Biochemist: The target is the zinc-binding loop region of a homing endonuclease domain-containing protein from Holothuria leucospilota.

Target sequence: MTEEDWTRWAGTVAARLWRKSHRTDQGCIVWDGAKTKARSNATPYGYLRLKVPGGGERKTMRVHVLAYLVESICVRELLLAQDRDFDISHRCHNSLCINFSHLSAEERYVNNSRKTCHNSGQCQGHQAYEDCIFV

Starting minibinder: NKEKKLKELKKDFILPIRRAIRVYFYLVEEEGEDPKEVYKEVKESFLKDLEIAFKKFEEFLKEIQ

Structural biologist: Every structure and binding effect here is computed rather than measured.

Biochemist: The first mutant changes the binder's K to R at position 4 and L to I at 15. What happens?

Structural biologist: K4 grazes target Q127, Y129 and E130; L15 rests against target E71, F100 and S101. Predicted affinity increases, making this the current lead. R4 has no steady partner, I15 loses S101, and binder R22 gains target A10, which hardly explains the improvement.

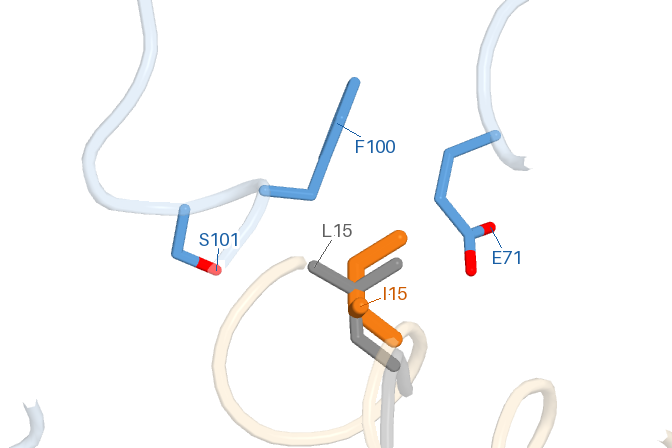
L to I at 15 beside target E71, F100 and S101, with the old side chain gray, the new orange and target residues blue. These views use one predicted model apiece and draw its polar contacts as dashes; only those that persist from model to model count as bonds in the text.

Biochemist: And I back to L at 15, P to I at 16 and Y to F at 24?

Structural biologist: Only I15 touches the target, at E71 and F100. The mutant is superior by the score and becomes the current lead. L15 regains target S101, while I16 and F24 make no lasting contact. Removing proline may steady the first helix.

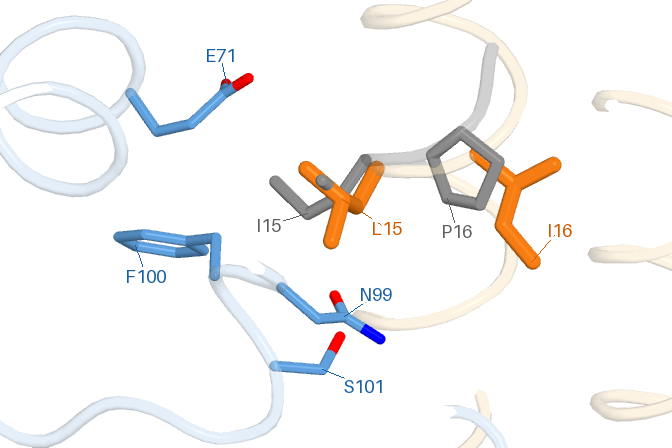
I to L at 15 and P to I at 16, near target E71, F100 and S101.

Biochemist: What about E to W at 8, D to Y at 12 and R to Q at 19?

Structural biologist: E8 forms a salt bridge with target R91; D12 and R19 hydrogen-bond to target S101 and N99, respectively. Predicted affinity decreases sharply, and the binder cannot be placed reliably. Trading polar contacts for bulky rings may be responsible.

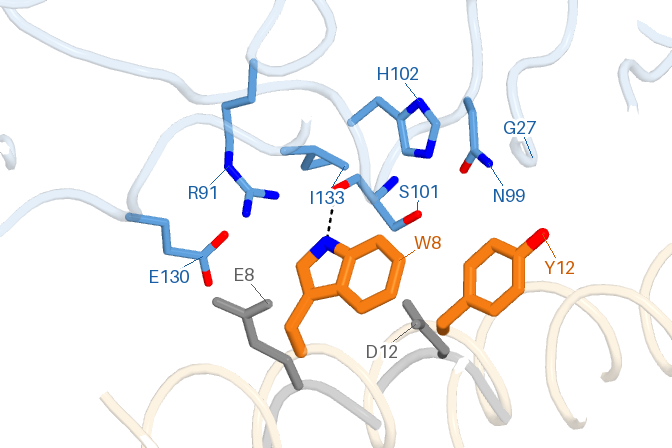
E to W at 8 and D to Y at 12, near target R91, N99 and S101.

Biochemist: R to E at 4, with K to L at 11?

Structural biologist: In the current lead, R4 pairs with target D131, and K11 has no steady partner. This mutant is predicted to bind much more weakly. E4 pairs with target R91 and bonds to D131's backbone, but sits near the acidic E130 and D131; L11 meets target F100 and S101. These mixed contacts leave the cause unclear.

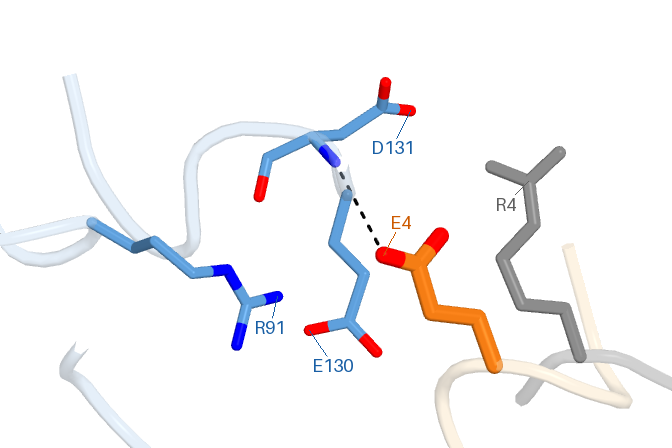
R to E at 4, with target R91, E130 and D131.

Biochemist: Suppose K to L at 11 comes with E to L at 33 and K to L at 56?

Structural biologist: Neither lysine has a steady contact, while E33, in the binder's loop, pairs with target R19. Predicted affinity increases, and all three changes are kept. L33 only brushes that arginine, but L11 lies against target S101 and L56 against target Q26. Added packing may outweigh the lost salt bridge.

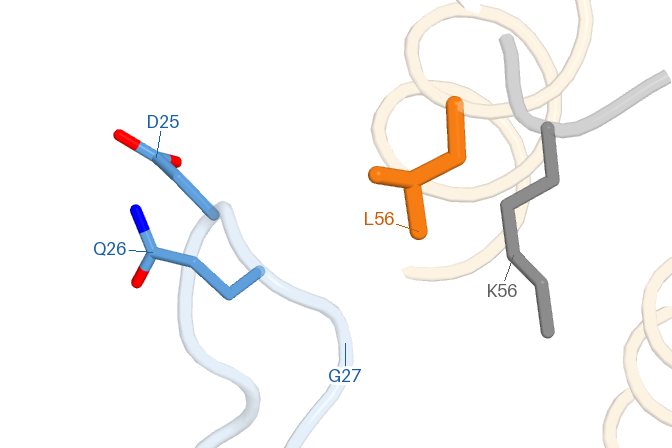
K to L at 56, beside target D25, Q26 and G27.

Biochemist: How about R to E at 4 and D to N at 34?

Structural biologist: R4 now bridges target E130 and D131; D34, in the binder's loop, has no partner. Predicted affinity is essentially unchanged, so the current lead stays. N34 remains free, while E4 touches E130 and bonds to D131's backbone, perhaps offsetting the lost charge pairs.

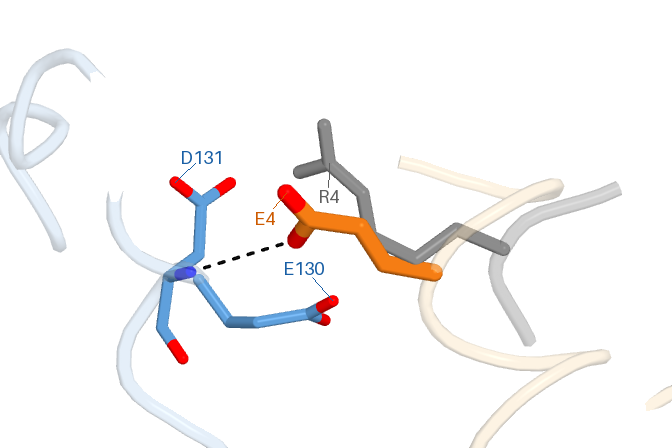
R to E at 4, beside target E130 and D131.

Biochemist: L to M at 15, Y to F at 26 and D to A at 49?

Structural biologist: L15 occupies the target's E71, F100 and S101 patch, Y26 covers target G11, T12 and A15, and D49 pairs with target R23. The mutant is far inferior by the score, with no dependable placement. Alanine cannot keep that salt bridge, which may contribute.

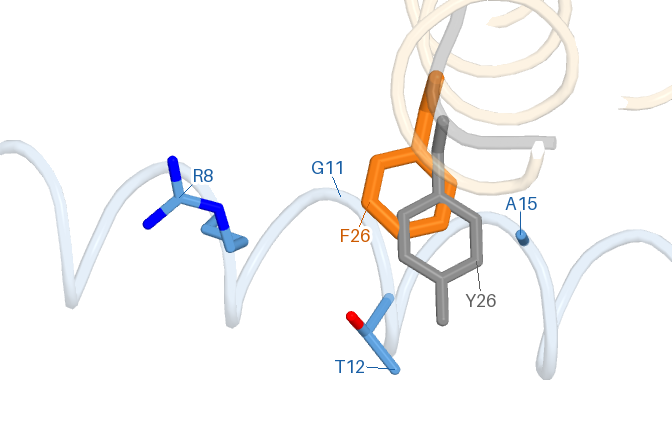
Y to F at 26, near target G11, T12 and A15.

Biochemist: What of I to Y at 16, K to Y at 55 and L to R at 56?

Structural biologist: I16 touches target R23 and L56 target Q26; K55 is free. Predicted affinity decreases steeply. The binding geometry is uncertain, but larger side chains might crowd the target around R23 and Q26.

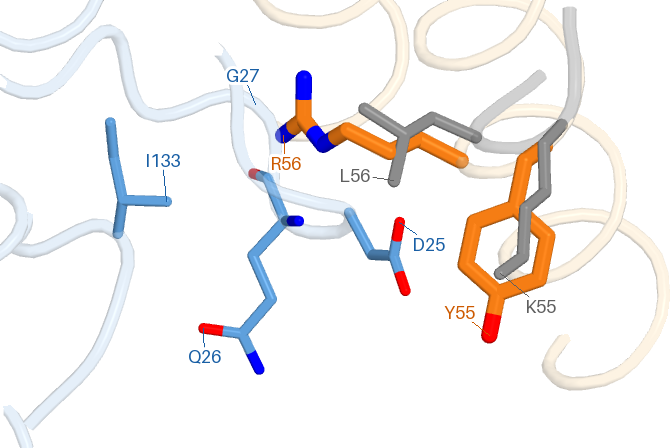
L to R at 56 and K to Y at 55, near target D25, Q26 and G27.

Biochemist: R to K at 4, L to Q at 15 and R to F at 19?

Structural biologist: R4 pairs with target E130 and D131, L15 sits against target F100, and binder R19 leans on target W18. Much weaker binding is predicted, without a trustworthy arrangement. Polar glutamine may replace leucine's packing poorly.

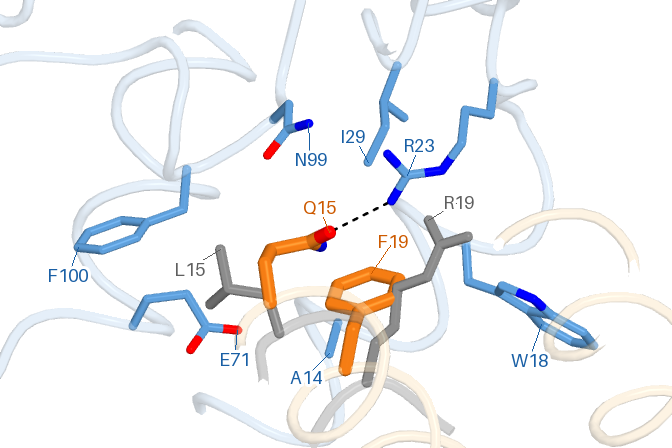
R to F at 19 and L to Q at 15, near target W18, E71 and F100.

Biochemist: And L to F at 27, E to R at 41 and I to R at 52?

Structural biologist: L27 skims target A15, W18 and R19, E41 pairs with that arginine, and I52 contacts target R23 and D25. By the score this is greatly inferior, and its contacts are unresolved. The added arginines plausibly repel the target's own.

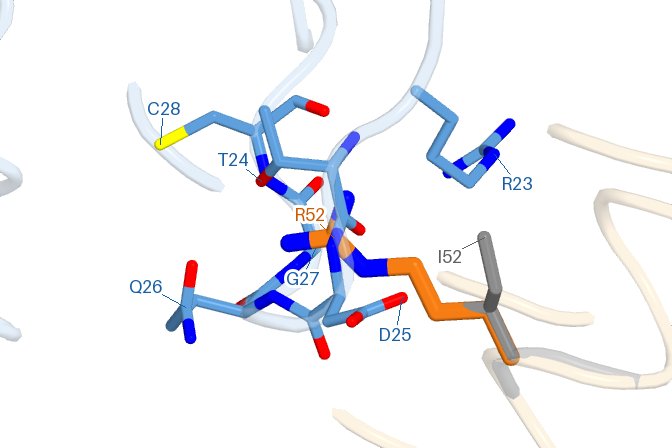
I to R at 52, overlaid on the current lead's pose, near target R23 and D25.

Biochemist: R to N at 4, R to V at 19 and I to Q at 52?

Structural biologist: On the target, these residues meet E130 and D131, W18, and R23 and D25, respectively. Predicted affinity decreases greatly. N4 and V19 make only glancing contact, though Q52 keeps target R23 and bonds to the backbone of target T24. Valine may be too short to cover W18.

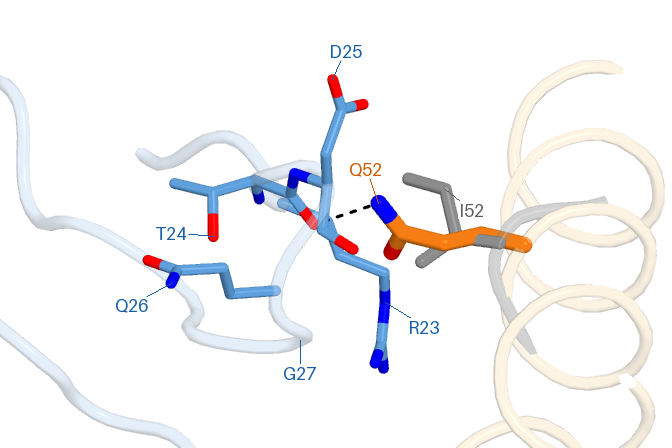
I to Q at 52, beside target R23, T24 and D25.

Biochemist: What follows from D to Y at 49 and L to H at 56?

Structural biologist: D49 pairs with target R23, and L56 rests on target Q26. The mutant is predicted to bind far more weakly. No reliable complex emerges; losing the acid opposite R23 is again a possible cause.

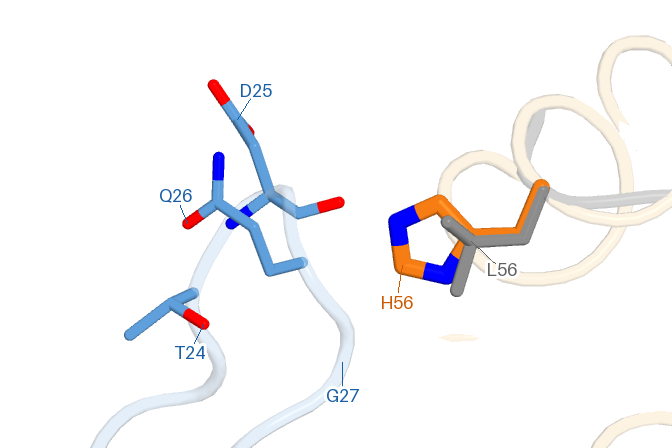
L to H at 56, overlaid on the current lead's pose, near target D25 and Q26.

Biochemist: E to W at 8, L to F at 15 and R to V at 19?

Structural biologist: Their target partners include R91, F100 and W18, respectively. The result is far inferior by the score. W8 lies against target R91 and I133, F15 reaches target I29 and N99, and V19 scarcely meets W18. The new aromatic contacts apparently cannot repay the lost R91 salt bridge and W18 packing.

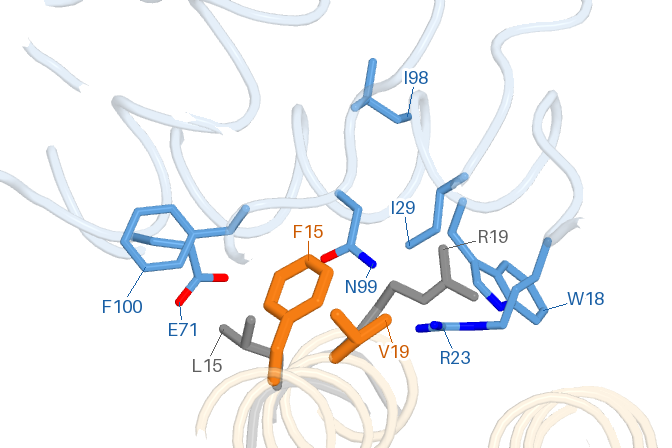
L to F at 15 and R to V at 19, near target W18, I29 and F100.

Biochemist: L to N at 11, L to K at 15 and V to I at 42?

Structural biologist: Both leucines touch target S101, L15 also meets E71 and F100 there, and V42 contacts target W18. Predicted affinity decreases markedly, leaving no credible placement. The patch around F100 probably prefers nonpolar partners.

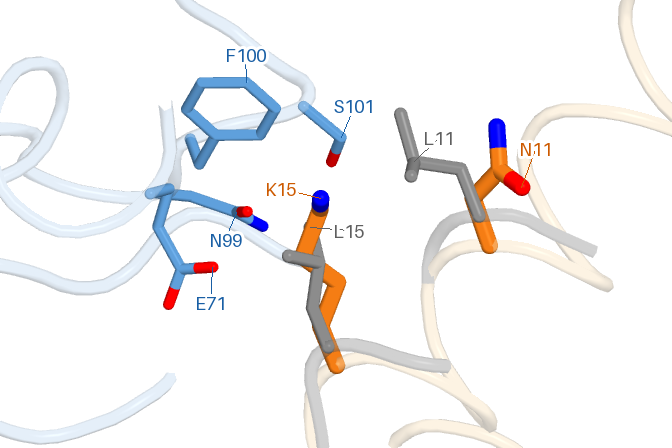
L to K at 15 and L to N at 11, near target E71, F100 and S101.

Biochemist: How about Y to F at 26, S to N at 45 and L to Y at 56?

Structural biologist: Y26 covers target G11, T12 and A15, S45 hydrogen-bonds to target W18, and L56 touches target Q26. Binding is predicted to be much weaker. The new contacts are uncertain, though asparagine may fit poorly where the smaller serine meets W18.

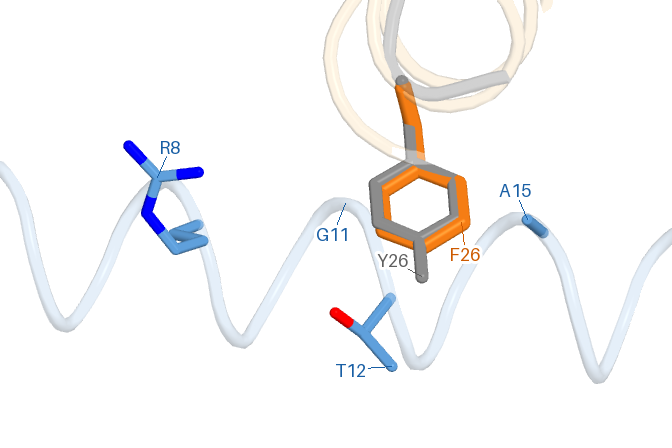
Y to F at 26, with target R8, G11, T12 and A15.

Biochemist: R to E at 4, Y to T at 26 and Y to F at 39?

Structural biologist: R4 pairs with target E130 and D131, Y26 covers that same target helix, and Y39 is free. This mutant is predicted to bind more tightly and becomes the current lead. E4 bonds to D131's backbone, T26 touches only target G11, and F39 stays free. Binder K7, E8 and D12 gain contacts with target E130, I133 and N99, respectively, so the helix may settle better, though no single change can be credited.

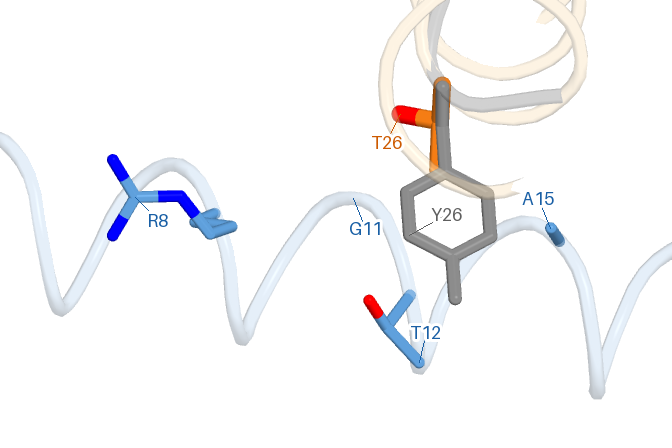
Y to T at 26, with target R8, G11, T12 and A15.

Biochemist: E to K at 4, V to F at 23 and E to D at 30?

Structural biologist: E4 bonds to target D131's backbone, V23 touches target W18, and E30 pairs with target R8. Predicted affinity decreases sharply, with no convincing pose. Phenylalanine may crowd W18, and aspartate may fall short of R8.

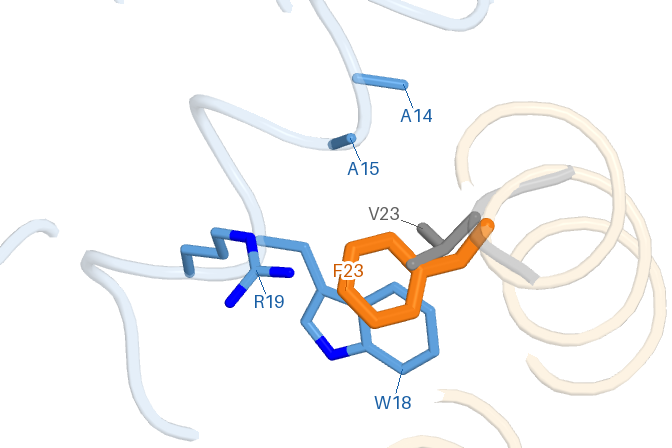
V to F at 23, near target A14, A15 and W18.

Biochemist: L to Y at 15, L to F at 27 and D to L at 49?

Structural biologist: L15 sits by target F100, L27 against target A15 and W18, and D49 opposite target R23. This is far inferior by the score and cannot be positioned confidently. Oversized rings and a lost salt bridge could both matter.

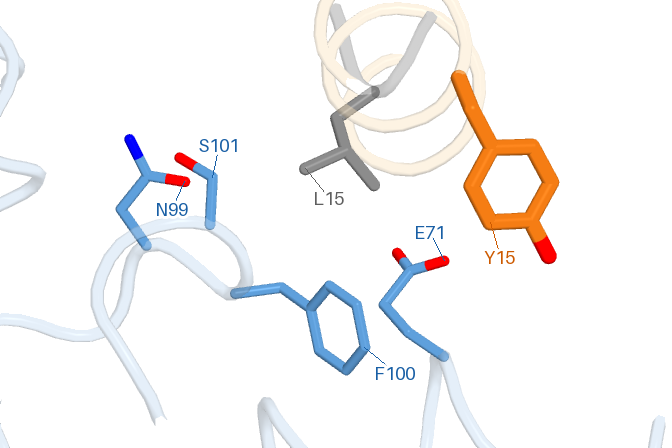
L to Y at 15, overlaid on the current lead's pose, near target E71, F100 and S101.

Biochemist: K to E at 7, L to K at 27 and E to K at 31?

Structural biologist: K7 pairs with target E130, L27 touches target A15 and W18, and E31 pairs with target R19. The mutant is predicted to bind much more weakly. Its placement is unreliable, but both charge reversals would likely turn attraction into repulsion.

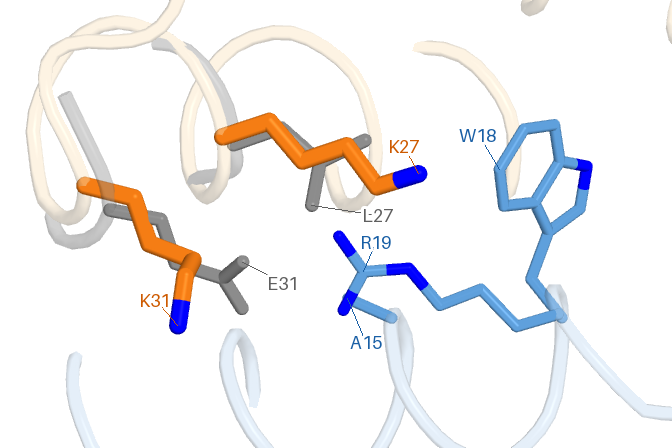
L to K at 27 and E to K at 31, overlaid on the current lead's pose, near target A15, W18 and R19.

Biochemist: Which design comes out best?

Structural biologist: The current lead, far superior to the start by the score, with a confidently predicted interface. It carries the new residues E4, L11, I16, F24, T26, L33, F39 and L56.

Its sequence is: NKEEKLKELKLDFILIIRRAIRVFFTLVEEEGLDPKEVFKEVKESFLKDLEIAFKLFEEFLKEIQ

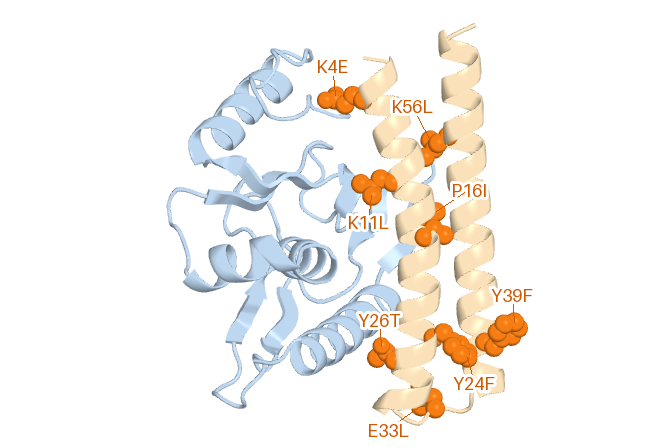
The final complex, with the target pale blue, the binder pale orange and side chains differing from the start as orange spheres.

Biochemist: So what does this target want from a binder?

Structural biologist: The predictions favor moderately sized nonpolar side chains: L11 and L15 against target F100 and S101; V23, L27 and V42 around target W18; and I16, I52 and L56 along the target's R23 to Q26 stretch. Binder R19 and the small, hydrogen-bonding S45 also cover W18, and threonine suffices at 26.

Around that core they favor complementary charges: binder K7 opposite target E130, binder R18 and R22 opposite target E71, and acids at 8, 30, 31 and 49 opposite target R91, R8, R19 and R23, respectively. They disfavor mutants that put aromatic or polar residues at 15, replace binder R19 or D49, or add positive charge near the target's arginines. Because the changes come in groups, each single-position preference remains an inference.